The target was protoporphyrinogen IX dehydrogenase [quinone] from Gammaproteobacteria.

Target sequence: MKKKALLLYSTIDGQTFAIISKIVLRMTEEAEDIEHEVYDLWKMPELDLNEYSTILMGAAIRYNKFDKPFLNFIKKNYKALNEKNSAFFCVNLTARKPGKDTPETNGYARRFLAKTPWKPNLKAVFAGSLRYPRYSWYDKILIKFIMWMDGEKQDLSKEYNYTNWQKVDEFAQQFIALARK

Starting minibinder sequence: MTEEDKELLRKYGFDPDDEENDPIGQVLKQVGKNVSDEAVELVYEKKPSPEQLIKFKEWVEEYKAQ

Predicted complex (target, then binder):
Amino acid sequence: MKKKALLLYSTIDGQTFAIISKIVLRMTEEAEDIEHEVYDLWKMPELDLNEYSTILMGAAIRYNKFDKPFLNFIKKNYKALNEKNSAFFCVNLTARKPGKDTPETNGYARRFLAKTPWKPNLKAVFAGSLRYPRYSWYDKILIKFIMWMDGEKQDLSKEYNYTNWQKVDEFAQQFIALARK
Amino acid sequence: MTEEDKELLRKYGFDPDDEENDPIGQVLKQVGKNVSDEAVELVYEKKPSPEQLIKFKEWVEEYKAQ
């Protein structure tokens, strides 16, 4: 009998989805024994969670908070999540910093994990990216404010991708192992 | 944040008691809903003071008045 994994994400900038896509690619290549389904938490249908033995949830930070669909799903379903194999990751820019790149040291992840009734078996934190060339004029006002506060100069013609894709790949391997339990 | 900081923010139109939308978020939403998540995250990382937030709010208001 095949194990079935549910992968849920919430993203605005696409980086959380990119990480989910890398995990799915690894599963497709190396875990044919595990069926999987992927849904955007903002657009997902009503699901019967009893169909899945393993659930992964990935989320990003917006306005210093996790998205409401992510938090609401946990509020509604934490008992089921705790009875299953489950994994969490979050994406935030703070994770680019040494000493802030684990669930225990990243402020967003640490505070969330301390407060949530959900106890995931596997946890990770990944850095996002800075994509200055894609920024609207609205973002330019924010960047001007940031530079004013610090006197720091940024090269606005560059994208800075801080994501450690080897770490993502290792997490994907850990998730496949979790899903086989 | 001190009560003195909160009173200063109230004077300039912030609601420092809003548990869902802190003063940083309040001014960032004034800029617009299309701001990128990473730029917002950078502002939070800098932990602007009440005085800095008030100055930024003035910039946003001046820009929109043009």
């Amino acid at each position: 009998m095949k194990k079935k994994a549910l992968l849920l994400y919430s993203t605005i900038d696409g980086q959380t989805f990119a990480i989910i896509s890398k995990i799915v690619l690894r599963m497709t290549e190396e875990a044919e024994d595990i069926e999987h389904e992927v849904y955007d938490l903002w657009k997902m249908p009503e699901l019967d969670l009893n169909e899945y033995s393993t659930i992964l949830m990935g989320a990003a930070i917006r306005y210093n908070k996790f998205d409401k669909p992510f938090l609401n799903f946990i509020k509604k379903n934490y008992k089921a999540l705790n009875e299953k194999n489950s994994a969490f990751f979050c994406v935030n820019l703070t994770a680019r910093k040494p000493g802030k790149d684990t669930p225990e040291t990243n402020g967003y992840a640490r505070r969330f994990l301390a407060k949530t009734p959900w106890k995931p078996n596997l946890k990770a934190v990944f850095a996002g990216s800075l994509r200055y060339p894609r920024y609207s004029w609205y973002d330019k006002i924010l960047i001007k404010f940031i530079m004013w506060m610090d006197g720091e100069k940024q090269d606005l013609s560059k994208e800075y991708n801080y994501t450690n894709w080897q770490k993502v790949d290792e997490f994907a391997q850990q998730f496949i192992a979790l899903a086989r339990k | 944040m001190t009560e003195e900081d909160k009173e200063l923010l109230r004077k300039y139109g912030f609601d420092p008691d809003d548990e869902e939308n802190d003063p940083i978020g309040q001014v960032l939403k004034q800029v617009g809903k299309n701001v990128s998540d990473e730029a917002v995250e950078l502002v939070y990382e800098k932990k602007p003071s009440p005085e800095q937030l008030i100055k930024f709010k003035e910039w946003v208001e001046e820009y929109k008045a043009q």

Every structure and every effect on binding described here came from a prediction model, and none was measured.

In the A39L variant, predicted recognition of the target was much better. Alanine 39, in the binder's third helix, had touched only target L142. Leucine reached Y135, D139 and I143 as well, presumably filling a largely hydrophobic space that a methyl group left open. This variant became the parent sequence.

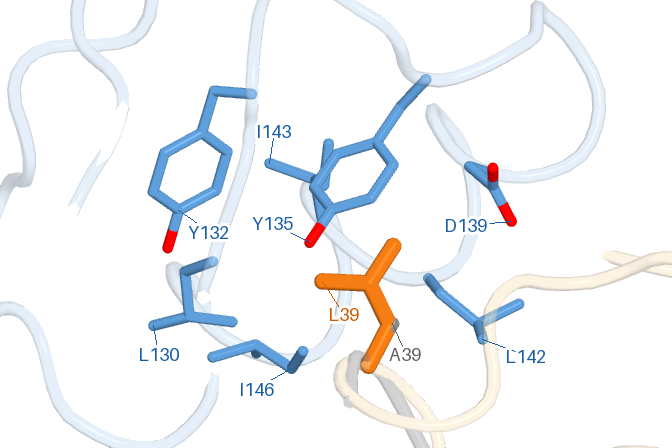
A39L beside target Y135, D139, L142 and I143, with the old side chain gray, the new one orange and the target blue. In every panel, a dashed line is a polar contact in that particular model; the description keeps to bonds found in a majority of the models.

With V35P installed, the design was predicted to be an inferior binder, so the parent sequence stayed. Proline, in the loop before helix 3, lay against target L142 just as valine had, but binder E20 lost its salt bridge to target K68, and binder E38 left target L93. The rigid ring may have constrained the loop unfavorably.

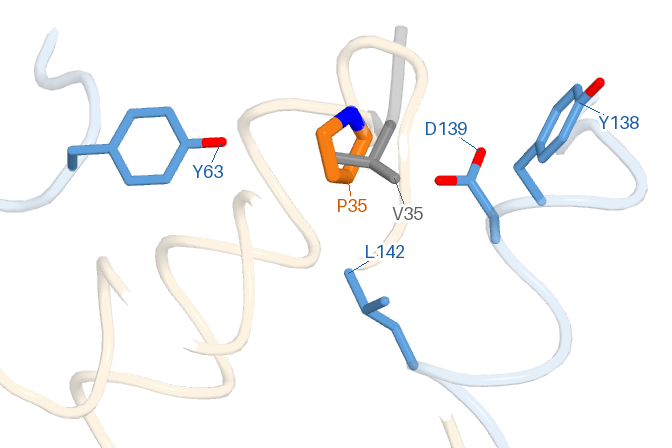
V35P near target Y63, Y138, D139 and L142.

When introduced into helix 2, K29F+V31I impaired computed binding and was dropped. Phenylalanine met target Y63 as lysine had, and isoleucine kept valine's contacts with target Y138, I141 and L142. Binder F56 slipped off target I141, but the contacts offered little else to explain the decline.

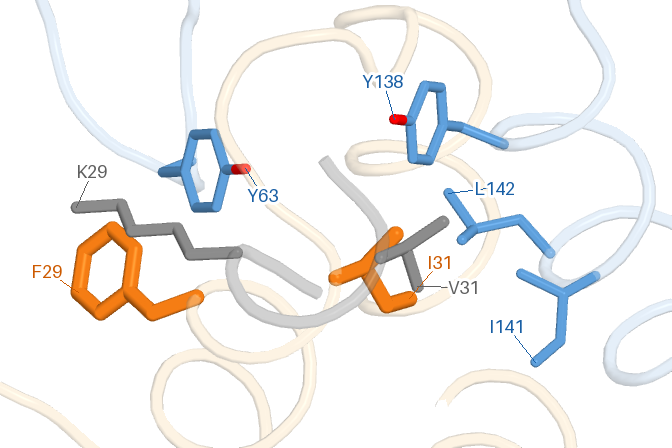
K29F+V31I with target Y63, Y138, I141 and L142.

Once K55R was made, the binder was expected to hold the target about as before. Both long, positive side chains rested on target W148 from helix 4, so that tryptophan seemed content with either. The parent sequence kept its lysine.

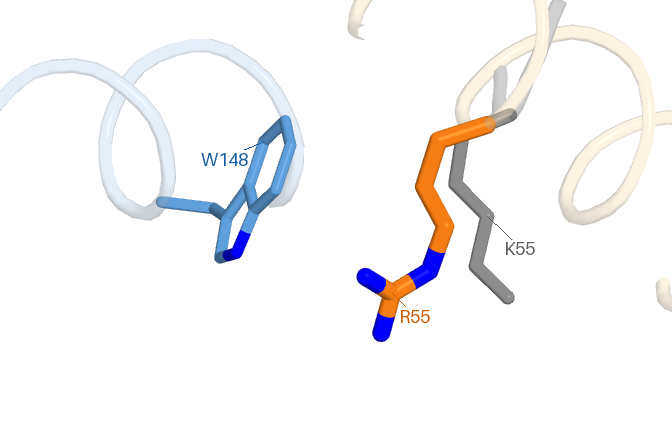
K55R next to target W148.

In the E38Q+L42E variant, modelled recognition was far poorer, and the pair was discarded. In helix 3, E38 had touched target L93 and L130 and hydrogen bonded to Y135, whereas glutamine lay against R62 instead. L42 had nestled among target L93, L130 and I146. Glutamate there kept only I146 and formed a salt bridge with K97. That bridge was probably poor compensation for the lost hydrophobic packing, although either substitution could have contributed.

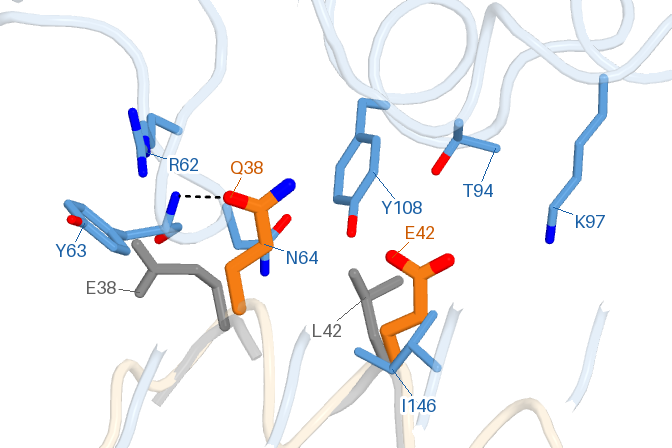
E38Q+L42E, with the old binder laid onto the new pose, among target residues including R62, K97 and I146.

With V40A+E41K in the same helix, the design came out as a weaker binder in the prediction and was set aside. Valine had leaned on target Y63, while alanine only grazed L142. E41 had touched target N92 and L93 and hydrogen bonded to the L93 backbone, but lysine found no lasting partner. The whole binder shifted, plausibly because it had lost both a small hydrophobic contact and a hydrogen bond acceptor.

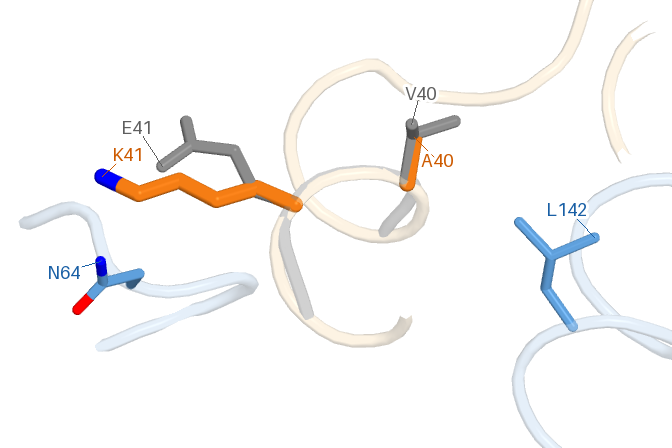
V40A+E41K near target N64 and L142, with the old binder laid onto the new pose.

Introducing E38Y+Y44F severely impaired predicted binding, and the parent sequence stood. Tyrosine 38 retained target L93 but lost L130 and the hydrogen bond to Y135. Farther along helix 3, Y44 had rested on target Y63 and N64, and phenylalanine made no persistent contact. The bulky ring at 38, the missing hydroxyl at 44, or both might have been responsible.

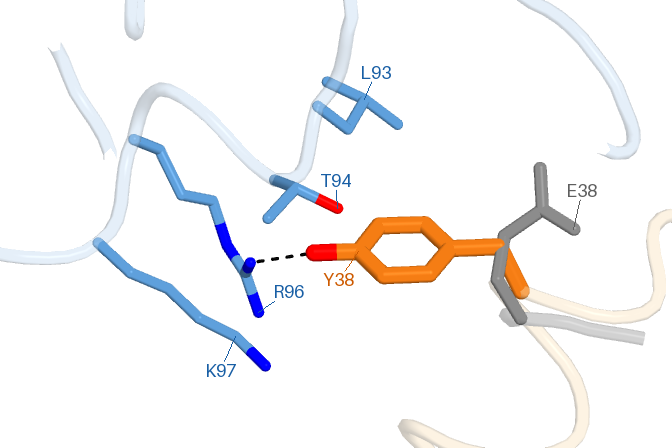
E38Y near target L93, T94, R96 and K97, with the old binder laid onto the new pose.

Once E38P+Y63L was in place, the binder was computed to hold the target more loosely, so this pair was also left behind. Proline merely brushed target D13, L93, S129 and L130 and could not hydrogen bond to Y135. The binder's own Y63, in helix 4, had covered target W137 and I141, whereas leucine reached only I141. Both changes reduced contact, and their effects could not be separated.

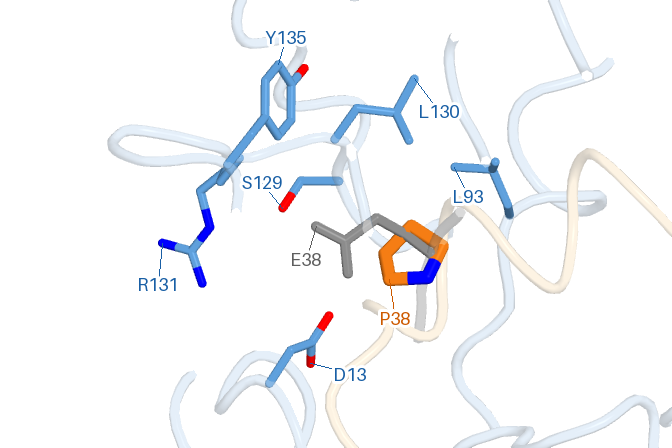
E38P with target D13, L93, L130 and Y135.

In the L39M variant, predicted recognition was poorer, and leucine stayed. Methionine touched the same target residues, Y135, D139, L142 and I143, so its contacts did not explain the difference. Perhaps branched leucine fitted more snugly than a flexible, unbranched chain.

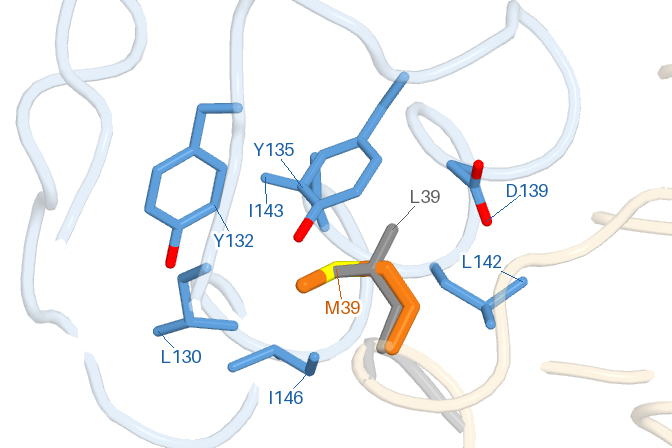
L39M among target Y135, D139, L142 and I143.

With L39K installed, the modelled binder was again inferior to the parent sequence, which was retained. Lysine held none of leucine's contacts, not even with the acidic target D139, and the binder moved. Burying a charge beside target L142 and I143 was probably too costly.

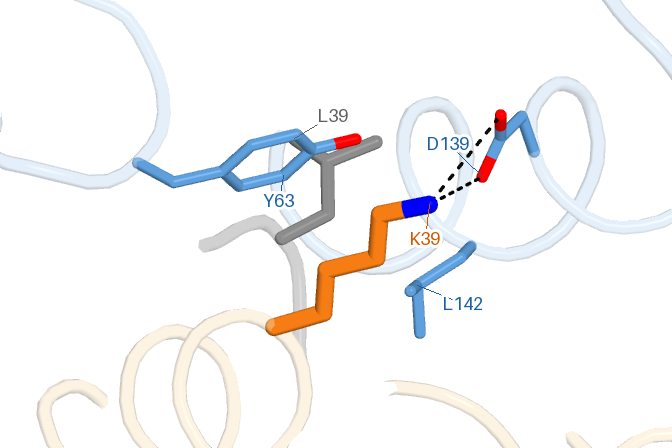
L39K near target Y63, D139 and L142, with the old binder laid onto the new pose.

When introduced alone, V31I had essentially no effect on predicted binding and was not kept. Valine had touched target Y138, I141 and L142, while isoleucine here touched only Y138. This tolerance suggested that the earlier decline with K29F+V31I came from K29F or from the combination.

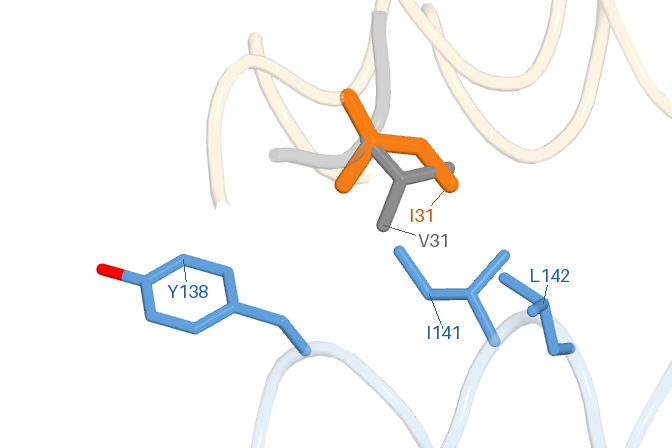
V31I beside target Y138, I141 and L142.

Once G25M+K46G was made, the binder was predicted to grip the target far more tightly. In helix 2, glycine 25 had scarcely reached target Y63, and methionine now packed against that ring, while binder L28 and K29 left it. At the end of helix 3, lysine 46 had lain on target M149, which glycine only skimmed. Between these sites, the binder's loop gained backbone hydrogen bonds from G32 to target Y63 and from V35 to target R62. The pair may have let the loop settle closer, though neither substitution was tested alone. This variant became the new parent sequence.

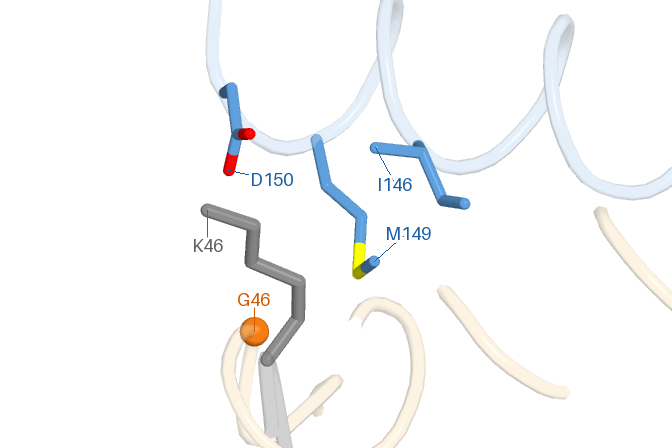
K46G near target I146, M149 and D150.

In the E45K variant, computed recognition was far poorer, so glutamate remained. From helix 3, E45 had hydrogen bonded to target T94 and formed salt bridges with R96 and K97. Lysine lost all of these and ended up near another positive residue, target R111. The binder shifted, and its M25 and G32 lost hold of target Y63. This basic patch apparently needed an acidic partner.

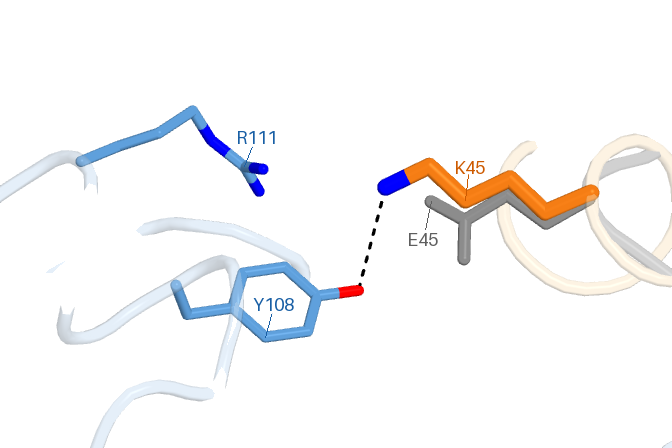
E45K near target Y108 and R111, with the old binder laid onto the new pose.

With D37G+Q52A installed, the design was expected to be a much weaker binder and was rejected. At the start of helix 3, D37 had packed against target I61 and R62, with a salt bridge to R62 and a hydrogen bond to the Y63 backbone. Glycine made only glancing contact. In helix 4, alanine 52 kept glutamine's contacts with target F145 and W148, which made the missing aspartate the likelier cause.

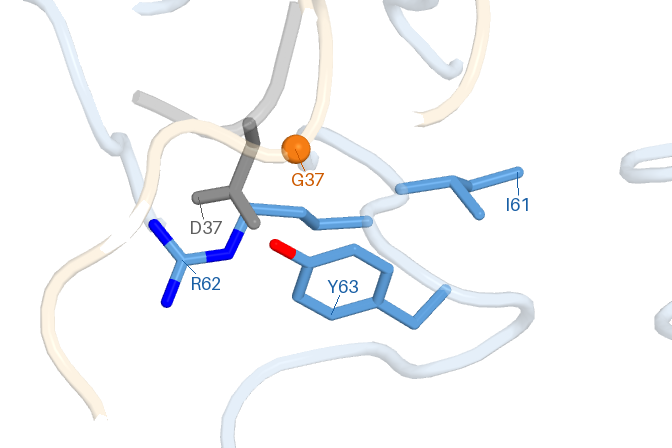
D37G beside target I61, R62 and Y63.

Introducing E20S+D37E greatly impaired modelled binding, and the parent sequence was unchanged. Binder loop residue E20 had only brushed target K65, and serine made no stable contact. Glutamate 37 still touched target I61 and R62, but it lost the salt bridge and the hydrogen bond and lay near the like-charged target D13. Binder K33 and V35 also lost their backbone hydrogen bonds to target R62. Position 37 thus seemed to need aspartate's short reach as well as its charge, although E20S could have played a part.

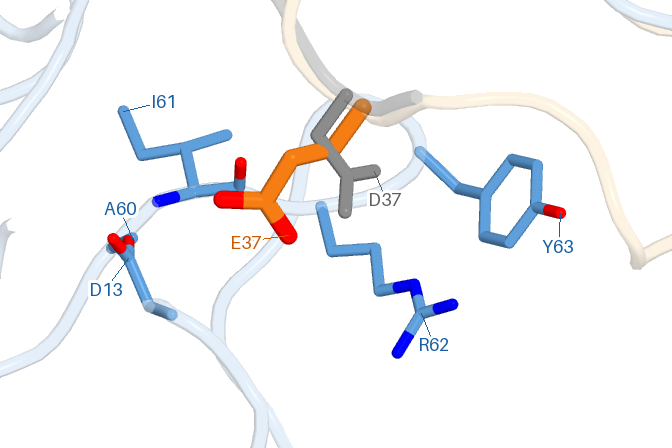
D37E with target D13, I61, R62 and Y63.

The best design overall carried G25M+A39L+K46G. It was predicted to bind far better than the starting minibinder, and the model was confident of its interface.

Final sequence: MTEEDKELLRKYGFDPDDEENDPIMQVLKQVGKNVSDELVELVYEGKPSPEQLIKFKEWVEEYKAQ

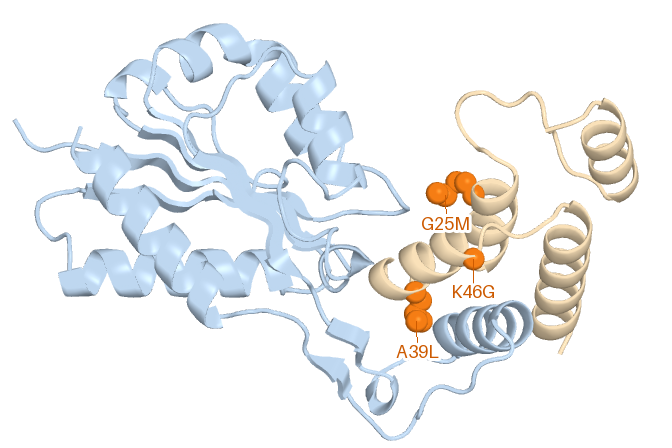
The final complex, with the target pale blue, the binder pale orange and the side chains that differ from the start as orange spheres.

For this target, the predictions favored an interface built around binder helix 3. On the hydrophobic side, they preferred leucine at 39, against target L142 and I143, over alanine, methionine or lysine, with binder L42 and V43 packed nearby. On the polar side, they favored glutamate at 45 for target R96 and K97. Paired substitutions also pointed, less directly, to aspartate at 37 for target R62, glutamate at 38 for target Y135 and glutamate at 41 for the target backbone around L93.

On the flanks, the model favored M25 together with G46, with the methionine on target Y63 and the binder's loop hydrogen bonded to target R62 and Y63. Binder aromatics F56, W59 and Y63 covered the target helix from W137 to W148, and positions 31 and 55 tolerated the conservative changes tried. The predictions argued against charge at the hydrophobic positions, proline at 35, and removing, lengthening or reversing the acidic side chains that anchored helix 3.